The target is a porin from Microvirga.

Target sequence: MTKIGLIVGAGLAAWLLAGSEANAADCIVPPTYINGYLSEVEGEMTVKAGKGCGFGLNGIEGAIDEAVIVQKPKVGMAGVRGLTPYYVAKPGYQGPDEFSYAFIGTGRHGGPMRVVFKRKVTVVP

Starting minibinder sequence: QPDPKFYWDRAERADGTYDYDLLRRMIRAYGRQRGETEAEIDEDFEAFKRFLEEERARRRAAQ

In silico complex, binder last:
């Protein structure tokens, strides 16, 4: 399910058919690649102030038992529902934020799995 | 070092609605820890509540 606003207008000119910067996804989270069962992955993301998104389990091999917030955001809000971490950007804020979450479980090899995602956030209007 | 889990699902009732009093208390506690004003905390809570209701609606529509 995709939340795509239907606002026709000029913004940053790199539009695709799905919308403009002002009306595309509320969060832009480029792909990251996971190396191993005990790893940390750092990635940048962009989110509109006052908006939020959840984070999927893409690229994780094994059984995931738990998702947790490792580092709370300095500015925004984060949490977990089930196995889905979420981030919501502070309303009226523009600038950097950071937070981290992890998936914890058992890898395909039978040993422990803990993959940490460190998110460097840019909050935009 | 992991914080205690901030489990929004701890406030989720069996019918899928949220205990917003609990969620507000959790957001307020962290906001105060960060030096936020009560007005900022209220705005944070309302944005978070809106996000949760939208997510709940998406999950129900996918069922």
């Amino acid at each position: 399910m995709t939340k795509i606003g239907l606002i026709v207008g000029a913004g940053l000119a790199a539009w695709l058919l799905a919308g403009s910067e002002a009306n595309a996804a509320d969060c832009i989270v480029p792909p990251t690649y996971i190396n191993g069962y005990l790893s940390e992955v750092e990635g940048e993301m962009t989110v509109k102030a006052g908006k939020g998104c959840g984070f999927g389990l893409n690229g994780i091999e094994g059984a995931i038992d738990e998702a947790v917030i490792v580092q709370k955001p300095k500015v925004g809000m984060a949490g977990v529902r089930g196995l889905t971490p979420y981030y919501v950007a502070k309303p009226g804020y523009q600038g950097p934020d950071e937070f981290s979450y992890a998936f914890i479980g058992t890898g395909r090899h039978g040993g422990p799995m803990r993959v940490v995602f460190k998110r460097k956030v840019t909050v935009v209007p | 070092q992991p914080d205690p889990k901030f489990y929004w699902d701890r406030a989720e009732r069996a019918d899928g609605t949220y205990d917003y009093d609990l969620l507000r208390r959790m957001i307020r506690a962290y906001g105060r820890q960060r030096g936020e004003t009560e007005a900022e905390i209220d705005e944070d809570f309302e944005a978070f509540k809106r996000f949760l209701e939208e997510e709940r609606a998406r999950r129900r529509a996918a069922q």

All structures and binding outcomes here are computed predictions, and none has been checked by experiment.

Round 1 makes Pro4Gln + Lys5Glu + Asp44Phe in the starting binder, and predicted affinity increases. On binder helix 2, Asp44 touches the target's Met77 and forms a salt bridge with its Lys90. Phenylalanine gives up that charge but spreads over target Gly76, Met77 and Val88 through Pro91, while binder Glu40 picks up a bridge to the lysine. In the binder's N-terminal loop, Gln4 grazes target Lys72 and Glu5 rests on target Ile69. An aromatic ring on a largely nonpolar patch is the likeliest source of the gain, though it is not tested alone. All three mutations go forward in the current lead.

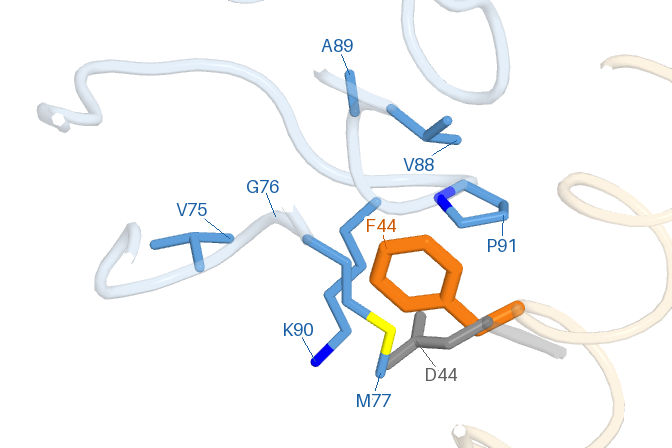
Asp44Phe beside target Val75 to Met77 and Val88 to Pro91, with the old side chain gray, the new one orange and target residues blue. Each close-up shows one of several predicted models, with close polar atoms joined by dashes; the description keeps to bonds found in a majority of the models.

In round 2, Tyr20Phe + Gly31Leu comes out ahead in the prediction. Both sit in binder helix 1, where position 20 has no lasting contact with the target either way. Gly31 hardly reaches target Met77, whereas leucine lies against it. The added nonpolar contact may help, as may replacing a glycine within a helix, but the two mutations cannot be separated. Both are kept.

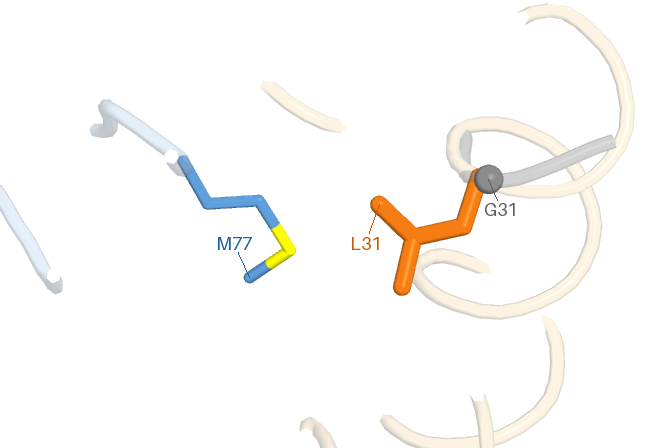
Gly31Leu shown with target Met77.

Round 3 tries Phe48Ile, which is expected to enhance affinity. Either side chain at this helix 2 position contacts target Met77 and Val88, so the differences lie nearby. Binder Glu5 and Phe6 now reach Met77 and binder Leu52 meets target Tyr86, although a few contacts go, including that of binder Leu31 with Met77. The smaller isoleucine may let its neighbors settle more closely around the methionine. This design becomes the current lead.

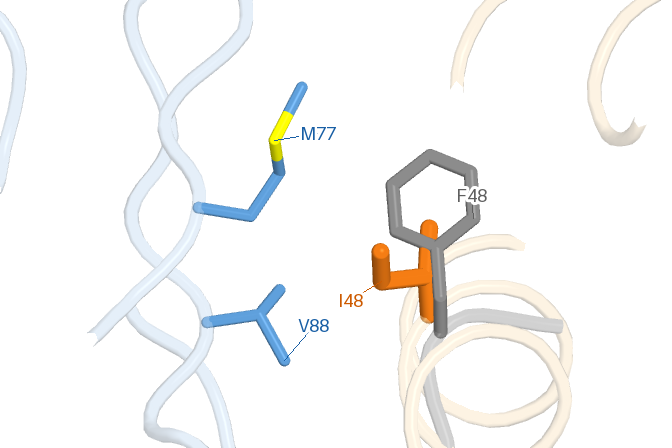
Phe48Ile shown with target Met77 and Val88.

With Arg34Asn in round 4, predicted affinity decreases. From binder helix 1, Arg34 hydrogen bonds to the backbone of target Pro73, Val75 and Gly76 and leans on Val75. Asparagine holds none of these contacts, presumably because it is too short to reach a loop whose exposed carbonyls suit a guanidinium group. The arginine stays.

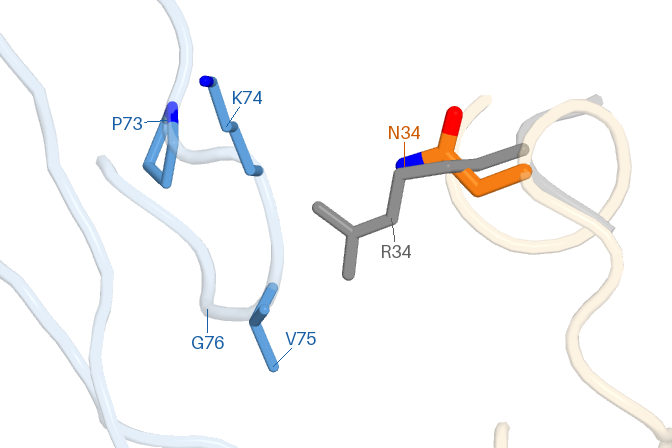
Arg34Asn and the target loop from Pro73 to Gly76.

Round 5, Ala47Leu + Leu52Val, is predicted to destabilize the complex. On binder helix 2, Ala47 touches only target Gly50, and leucine extends this to target Val88 and Pro91. Meanwhile Val52 falls short of target Tyr86, which Leu52 reaches, and binder Trp8 loses that tyrosine too. Uncovering Tyr86 may outweigh the new contacts, or Leu47 may crowd the interface. Neither mutation is kept.

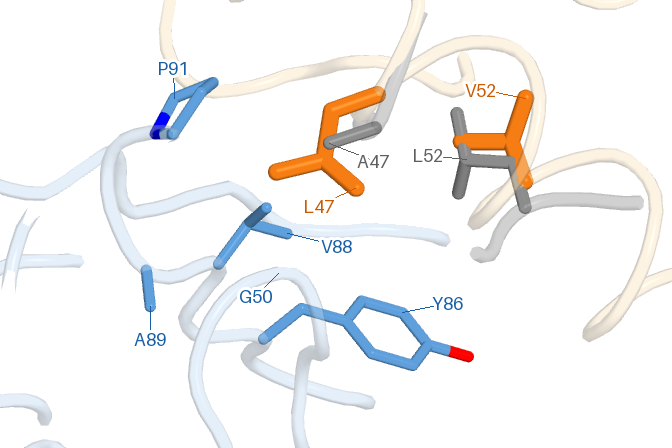
Ala47Leu + Leu52Val with target Gly50, Tyr86, Val88 and Pro91.

Glu12Leu, in round 6, comes out behind the current lead in the prediction. The binder's loop glutamate both lies against target Arg81 and forms a salt bridge with it. Leucine preserves the touch but cannot pair with the charge, and binder Leu52 also slips off target Tyr86. This suggests that the charge at position 12 matters beyond simply covering the arginine.

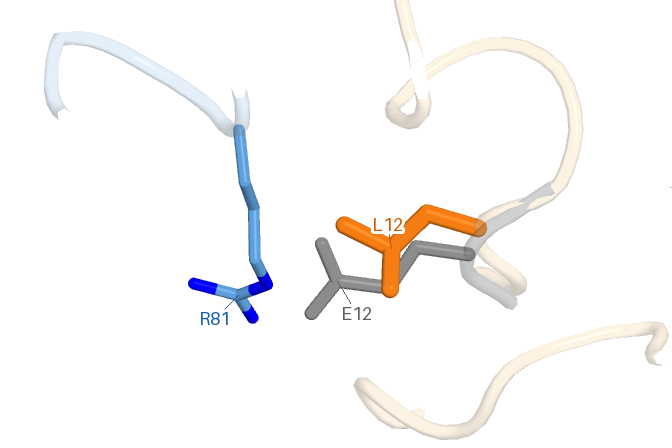
Glu12Leu next to target Arg81.

Round 7 makes Glu36Asp, and predicted affinity is essentially unchanged. The shorter acid in this binder loop still bridges to target Lys90, probably because the flexible lysine can accommodate either length. Binder Tyr7 gains contacts with target Val68, Ile69 and Val80 without evident benefit, and the current lead retains Glu36.

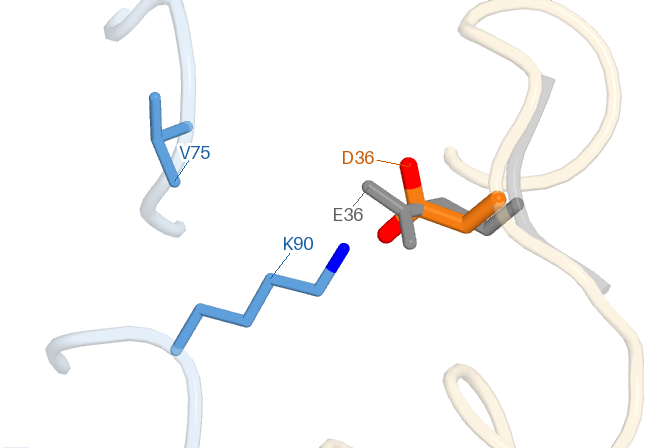
Glu36Asp with target Val75 and Lys90.

In round 8, Phe44Tyr comes out level in the prediction. Tyrosine covers the same target patch as phenylalanine and adds hydrogen bonds to the backbone of target Met77, Val88 and Lys90, while binder Tyr30 loses touch with target Lys72. A hydroxyl must shed water to enter an interface, so the new bonds may only repay that cost. Phe44 remains.

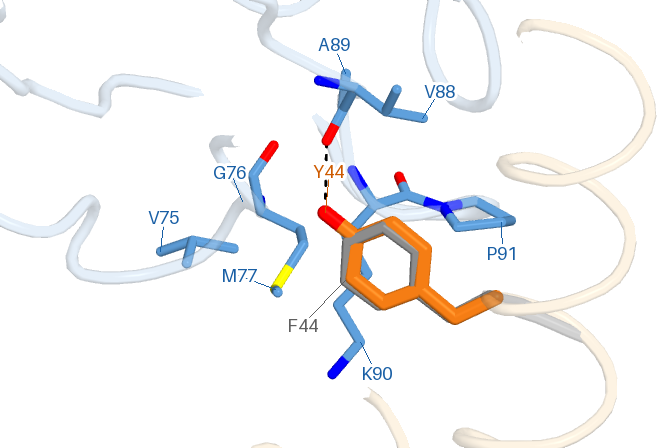
Phe44Tyr against target Val75 to Met77 and Val88 to Pro91.

Round 9 brings Trp8Tyr, which is expected to leave affinity about where it is. In the binder's N-terminal loop, Trp8 spans target Met77, Ala78, Gly79, Tyr86 and Val88, and its backbone hydrogen bonds to that of target Val80. Tyrosine retains the backbone bond and the contacts with Gly79 and Tyr86. A smaller aromatic ring seems adequate, perhaps helped by new helix 2 contacts with target Lys90 and Pro91, but it is not adopted.

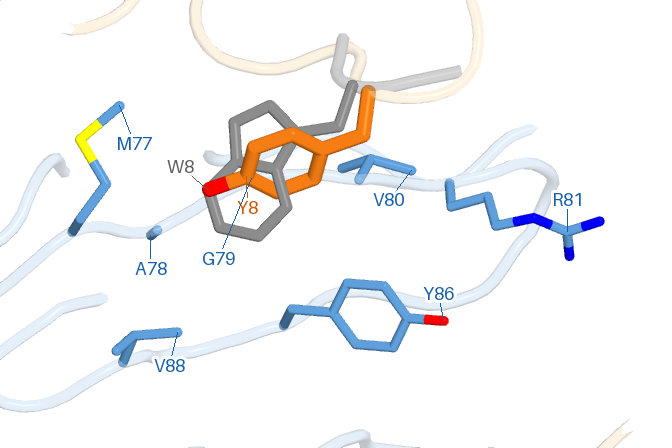
Trp8Tyr with target Met77 to Arg81, Tyr86 and Val88.

Asp9Glu, in round 10, is expected to reduce affinity. Both acids in this binder loop contact target Arg81 and hydrogen bond to the backbone of target Gly82, so the local contacts do not explain the result. The extra methylene may displace the loop: despite some gains elsewhere, binder Asp3, Glu5 and Phe6 lose their contacts with target Lys72, Met77 and Ile69, respectively.

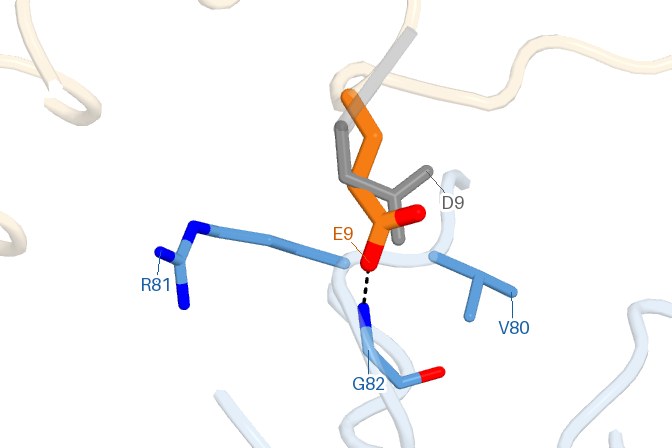
Asp9Glu beside target Val80, Arg81 and Gly82.

Round 11 restores two starting residues with Gln4Pro + Ile48Phe, and predicted affinity decreases sharply. Binder position 4 has no stable target contact in either form, and position 48 still meets target Met77 and Val88. The N-terminal loop rearranges its contacts, however, with binder Glu5 leaving Met77 and binder Phe6 leaving target Ile69 and Lys72. The direction agrees with round 3, and proline may add to the penalty by constraining the loop, though its share is unknown.

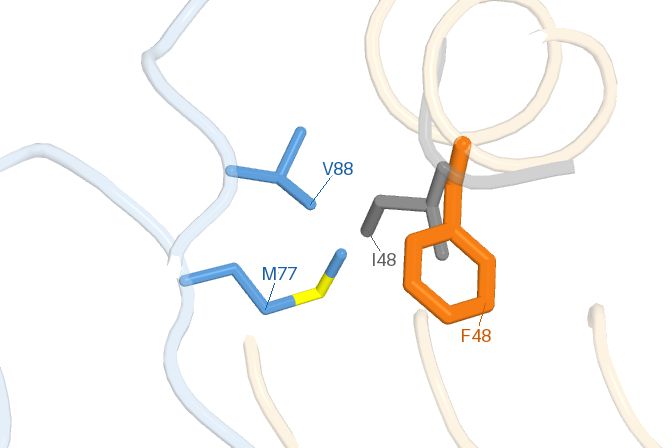
Ile48Phe shown with target Met77 and Val88.

In round 12, Glu12Pro + Arg34Ile comes out far behind in the prediction. The pair removes both the salt bridge to target Arg81 and the side chain that bonds to the backbone of target Pro73, Val75 and Gly76. The binder can no longer be placed reliably, so its new contacts cannot be described. Losing two polar anchors at once is a plausible cause, given rounds 4 and 6.

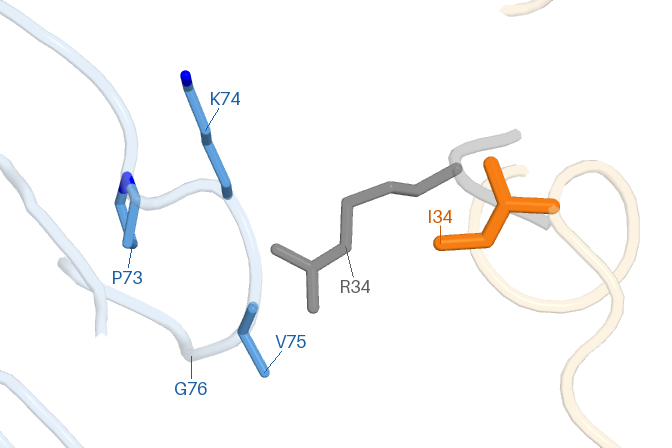
Arg34Ile and target Pro73 to Gly76.

Round 13 combines Phe6Glu + Glu36Asp, with no appreciable change in predicted affinity. Binder Phe6 lies against target Ile69, Lys72 and Met77; glutamate keeps only Ile69 among these, but preserves the main-chain hydrogen bond with target Val80. Binder Asp36 again pairs with target Lys90, and binder Glu5 gains a salt bridge to Lys72. The ring at position 6 may be dispensable while the backbone stays paired, or the new bridge may compensate. The current lead stands.

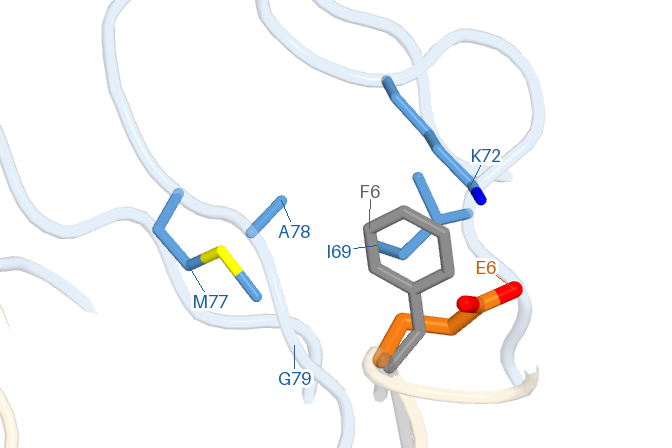
Phe6Glu with target Ile69, Lys72 and Met77 to Gly79.

Glu5Val, in round 14, is predicted to neither stabilize nor destabilize the complex. Both residues rest on target Met77 from the binder's N-terminal loop, and no other contacts change. That interaction apparently has no need for a charge and gains nothing from a small hydrophobic group, so Glu5 stays.

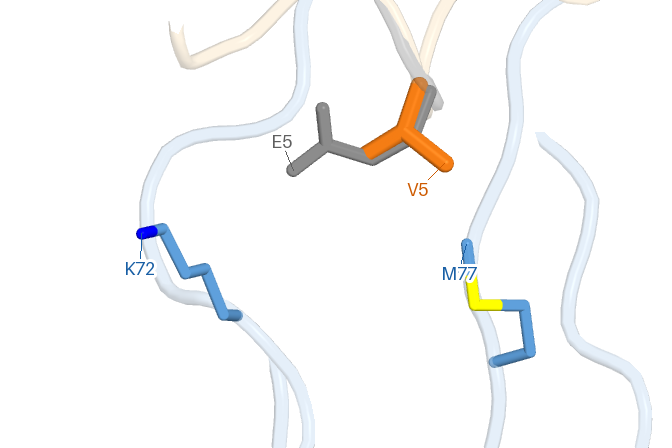
Glu5Val near target Lys72 and Met77.

Round 15 introduces Glu55Pro, which is predicted to destabilize the complex severely. Glu55 on binder helix 2 lies against target Tyr86, and proline does not. Binder Leu52 also loses Tyr86 and binder Arg59 loses target Arg81, although binder Tyr18 now reaches that arginine. Proline lacks the amide hydrogen that a helix needs, and losses a turn away on either side suggest a distorted helix.

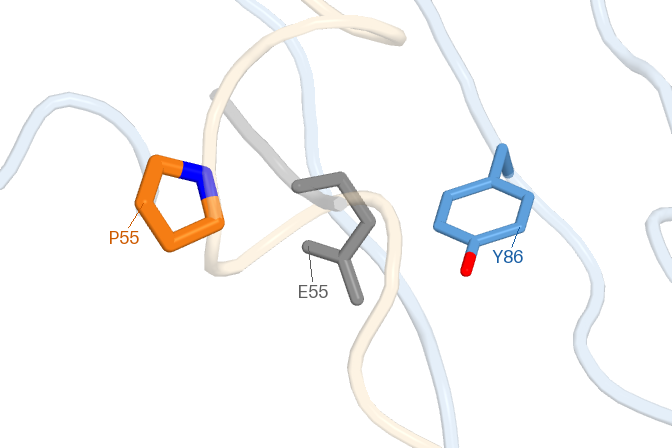
Glu55Pro beside target Tyr86.

With Trp8Leu + Phe44Val in round 16, predicted affinity decreases steeply. Binder Leu8 keeps the backbone bond to target Val80 and touches target Arg81 and Tyr86, but no longer covers target Met77 to Gly79 or Val88. Binder Val44 only brushes the patch that phenylalanine fills. Since tyrosine is tolerated at each position, shrinking both aromatics probably leaves too much nonpolar surface uncovered, though the cost cannot be divided between them.

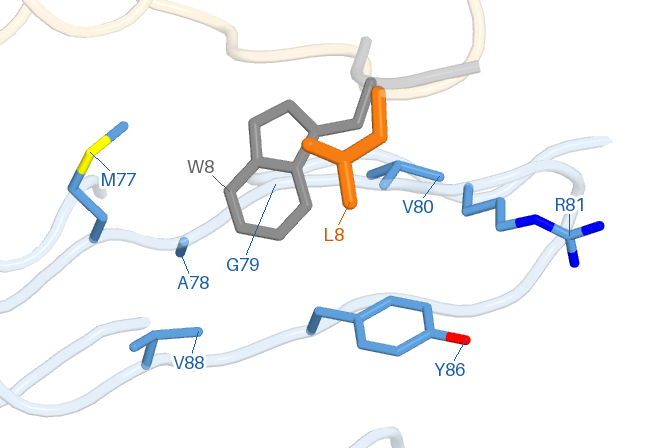
Trp8Leu with target Met77 to Arg81, Tyr86 and Val88.

Round 17, Asp9Val, comes out behind in the prediction. Valine makes a main-chain hydrogen bond with target Val80 but gives up aspartate's contacts with target Arg81 and Gly82. As in round 10, binder Glu5 leaves target Met77 and binder Phe6 leaves target Ile69. With both a longer acid and a nonpolar residue disfavored, aspartate's particular reach and polarity may be what positions this loop.

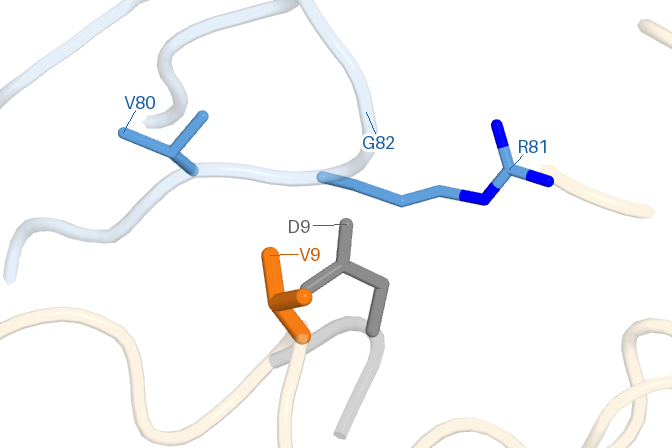
Asp9Val beside target Val80, Arg81 and Gly82.

In round 18, Phe6His + Trp8Gln + Ile48Leu is expected to reduce affinity. Binder His6 touches target Val80 but loses the backbone pairing with it. Binder Gln8 hydrogen bonds to target Val80 and Tyr86 in place of tryptophan's broad coverage, and binder Leu48 moves from target Met77 and Val88 to Tyr86. All three positions thus abandon Met77, which the new polar bonds seem unable to offset, although no single mutation can be blamed.

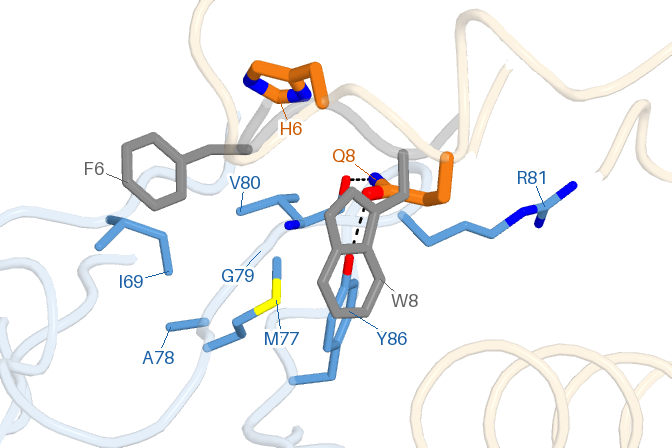
Trp8Gln + Phe6His with target Ile69, Met77 to Arg81 and Tyr86.

The best design overall is the one from round 3, which carries Pro4Gln + Lys5Glu + Tyr20Phe + Gly31Leu + Asp44Phe + Phe48Ile and comes out far ahead of the start in the prediction, with a confidently modelled interface.

Final minibinder sequence: QPDQEFYWDRAERADGTYDFDLLRRMIRAYLRQRGETEAEIDEFFEAIKRFLEEERARRRAAQ

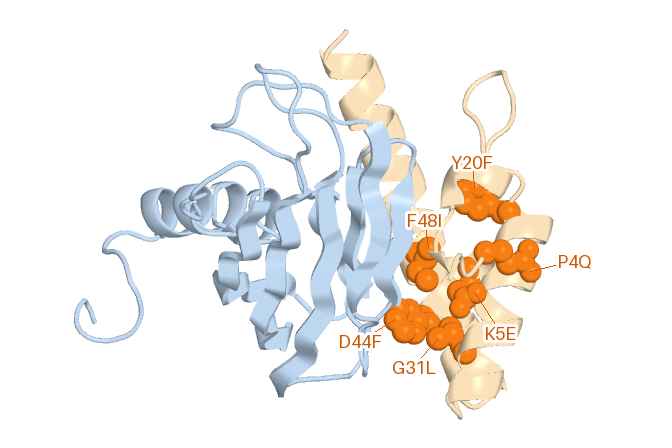
The whole final complex, with the target pale blue, the binder pale orange and side chains that differ from the start as orange spheres.

For this target, the predictions favor a binder that covers the nonpolar surface around target Met77, Tyr86 and Val88. That means an aromatic ring at binder position 44 (phenylalanine or tyrosine), another at position 8 (tryptophan or tyrosine), and isoleucine rather than phenylalanine at position 48. An unbroken helix 2 brings binder Phe51, Leu52 and Glu55 against target Tyr86, while the backbone at binder positions 6 and 8 pairs with target Val80.

Around this core, the predictions favor specific polar residues on the binder: Arg34 for the backbone of the target loop from Pro73 to Gly76, Asp9 and Glu12 beside target Arg81, and an acid of either length at position 36 facing target Lys90. The side chains at binder positions 5 and 6 appear more forgiving. The predictions argue against putting proline within helix 2, shrinking both aromatic anchors together, or replacing Arg34, Glu12 or Asp9, the last even with glutamate. Extra contacts or hydrogen bonds do not by themselves raise predicted affinity.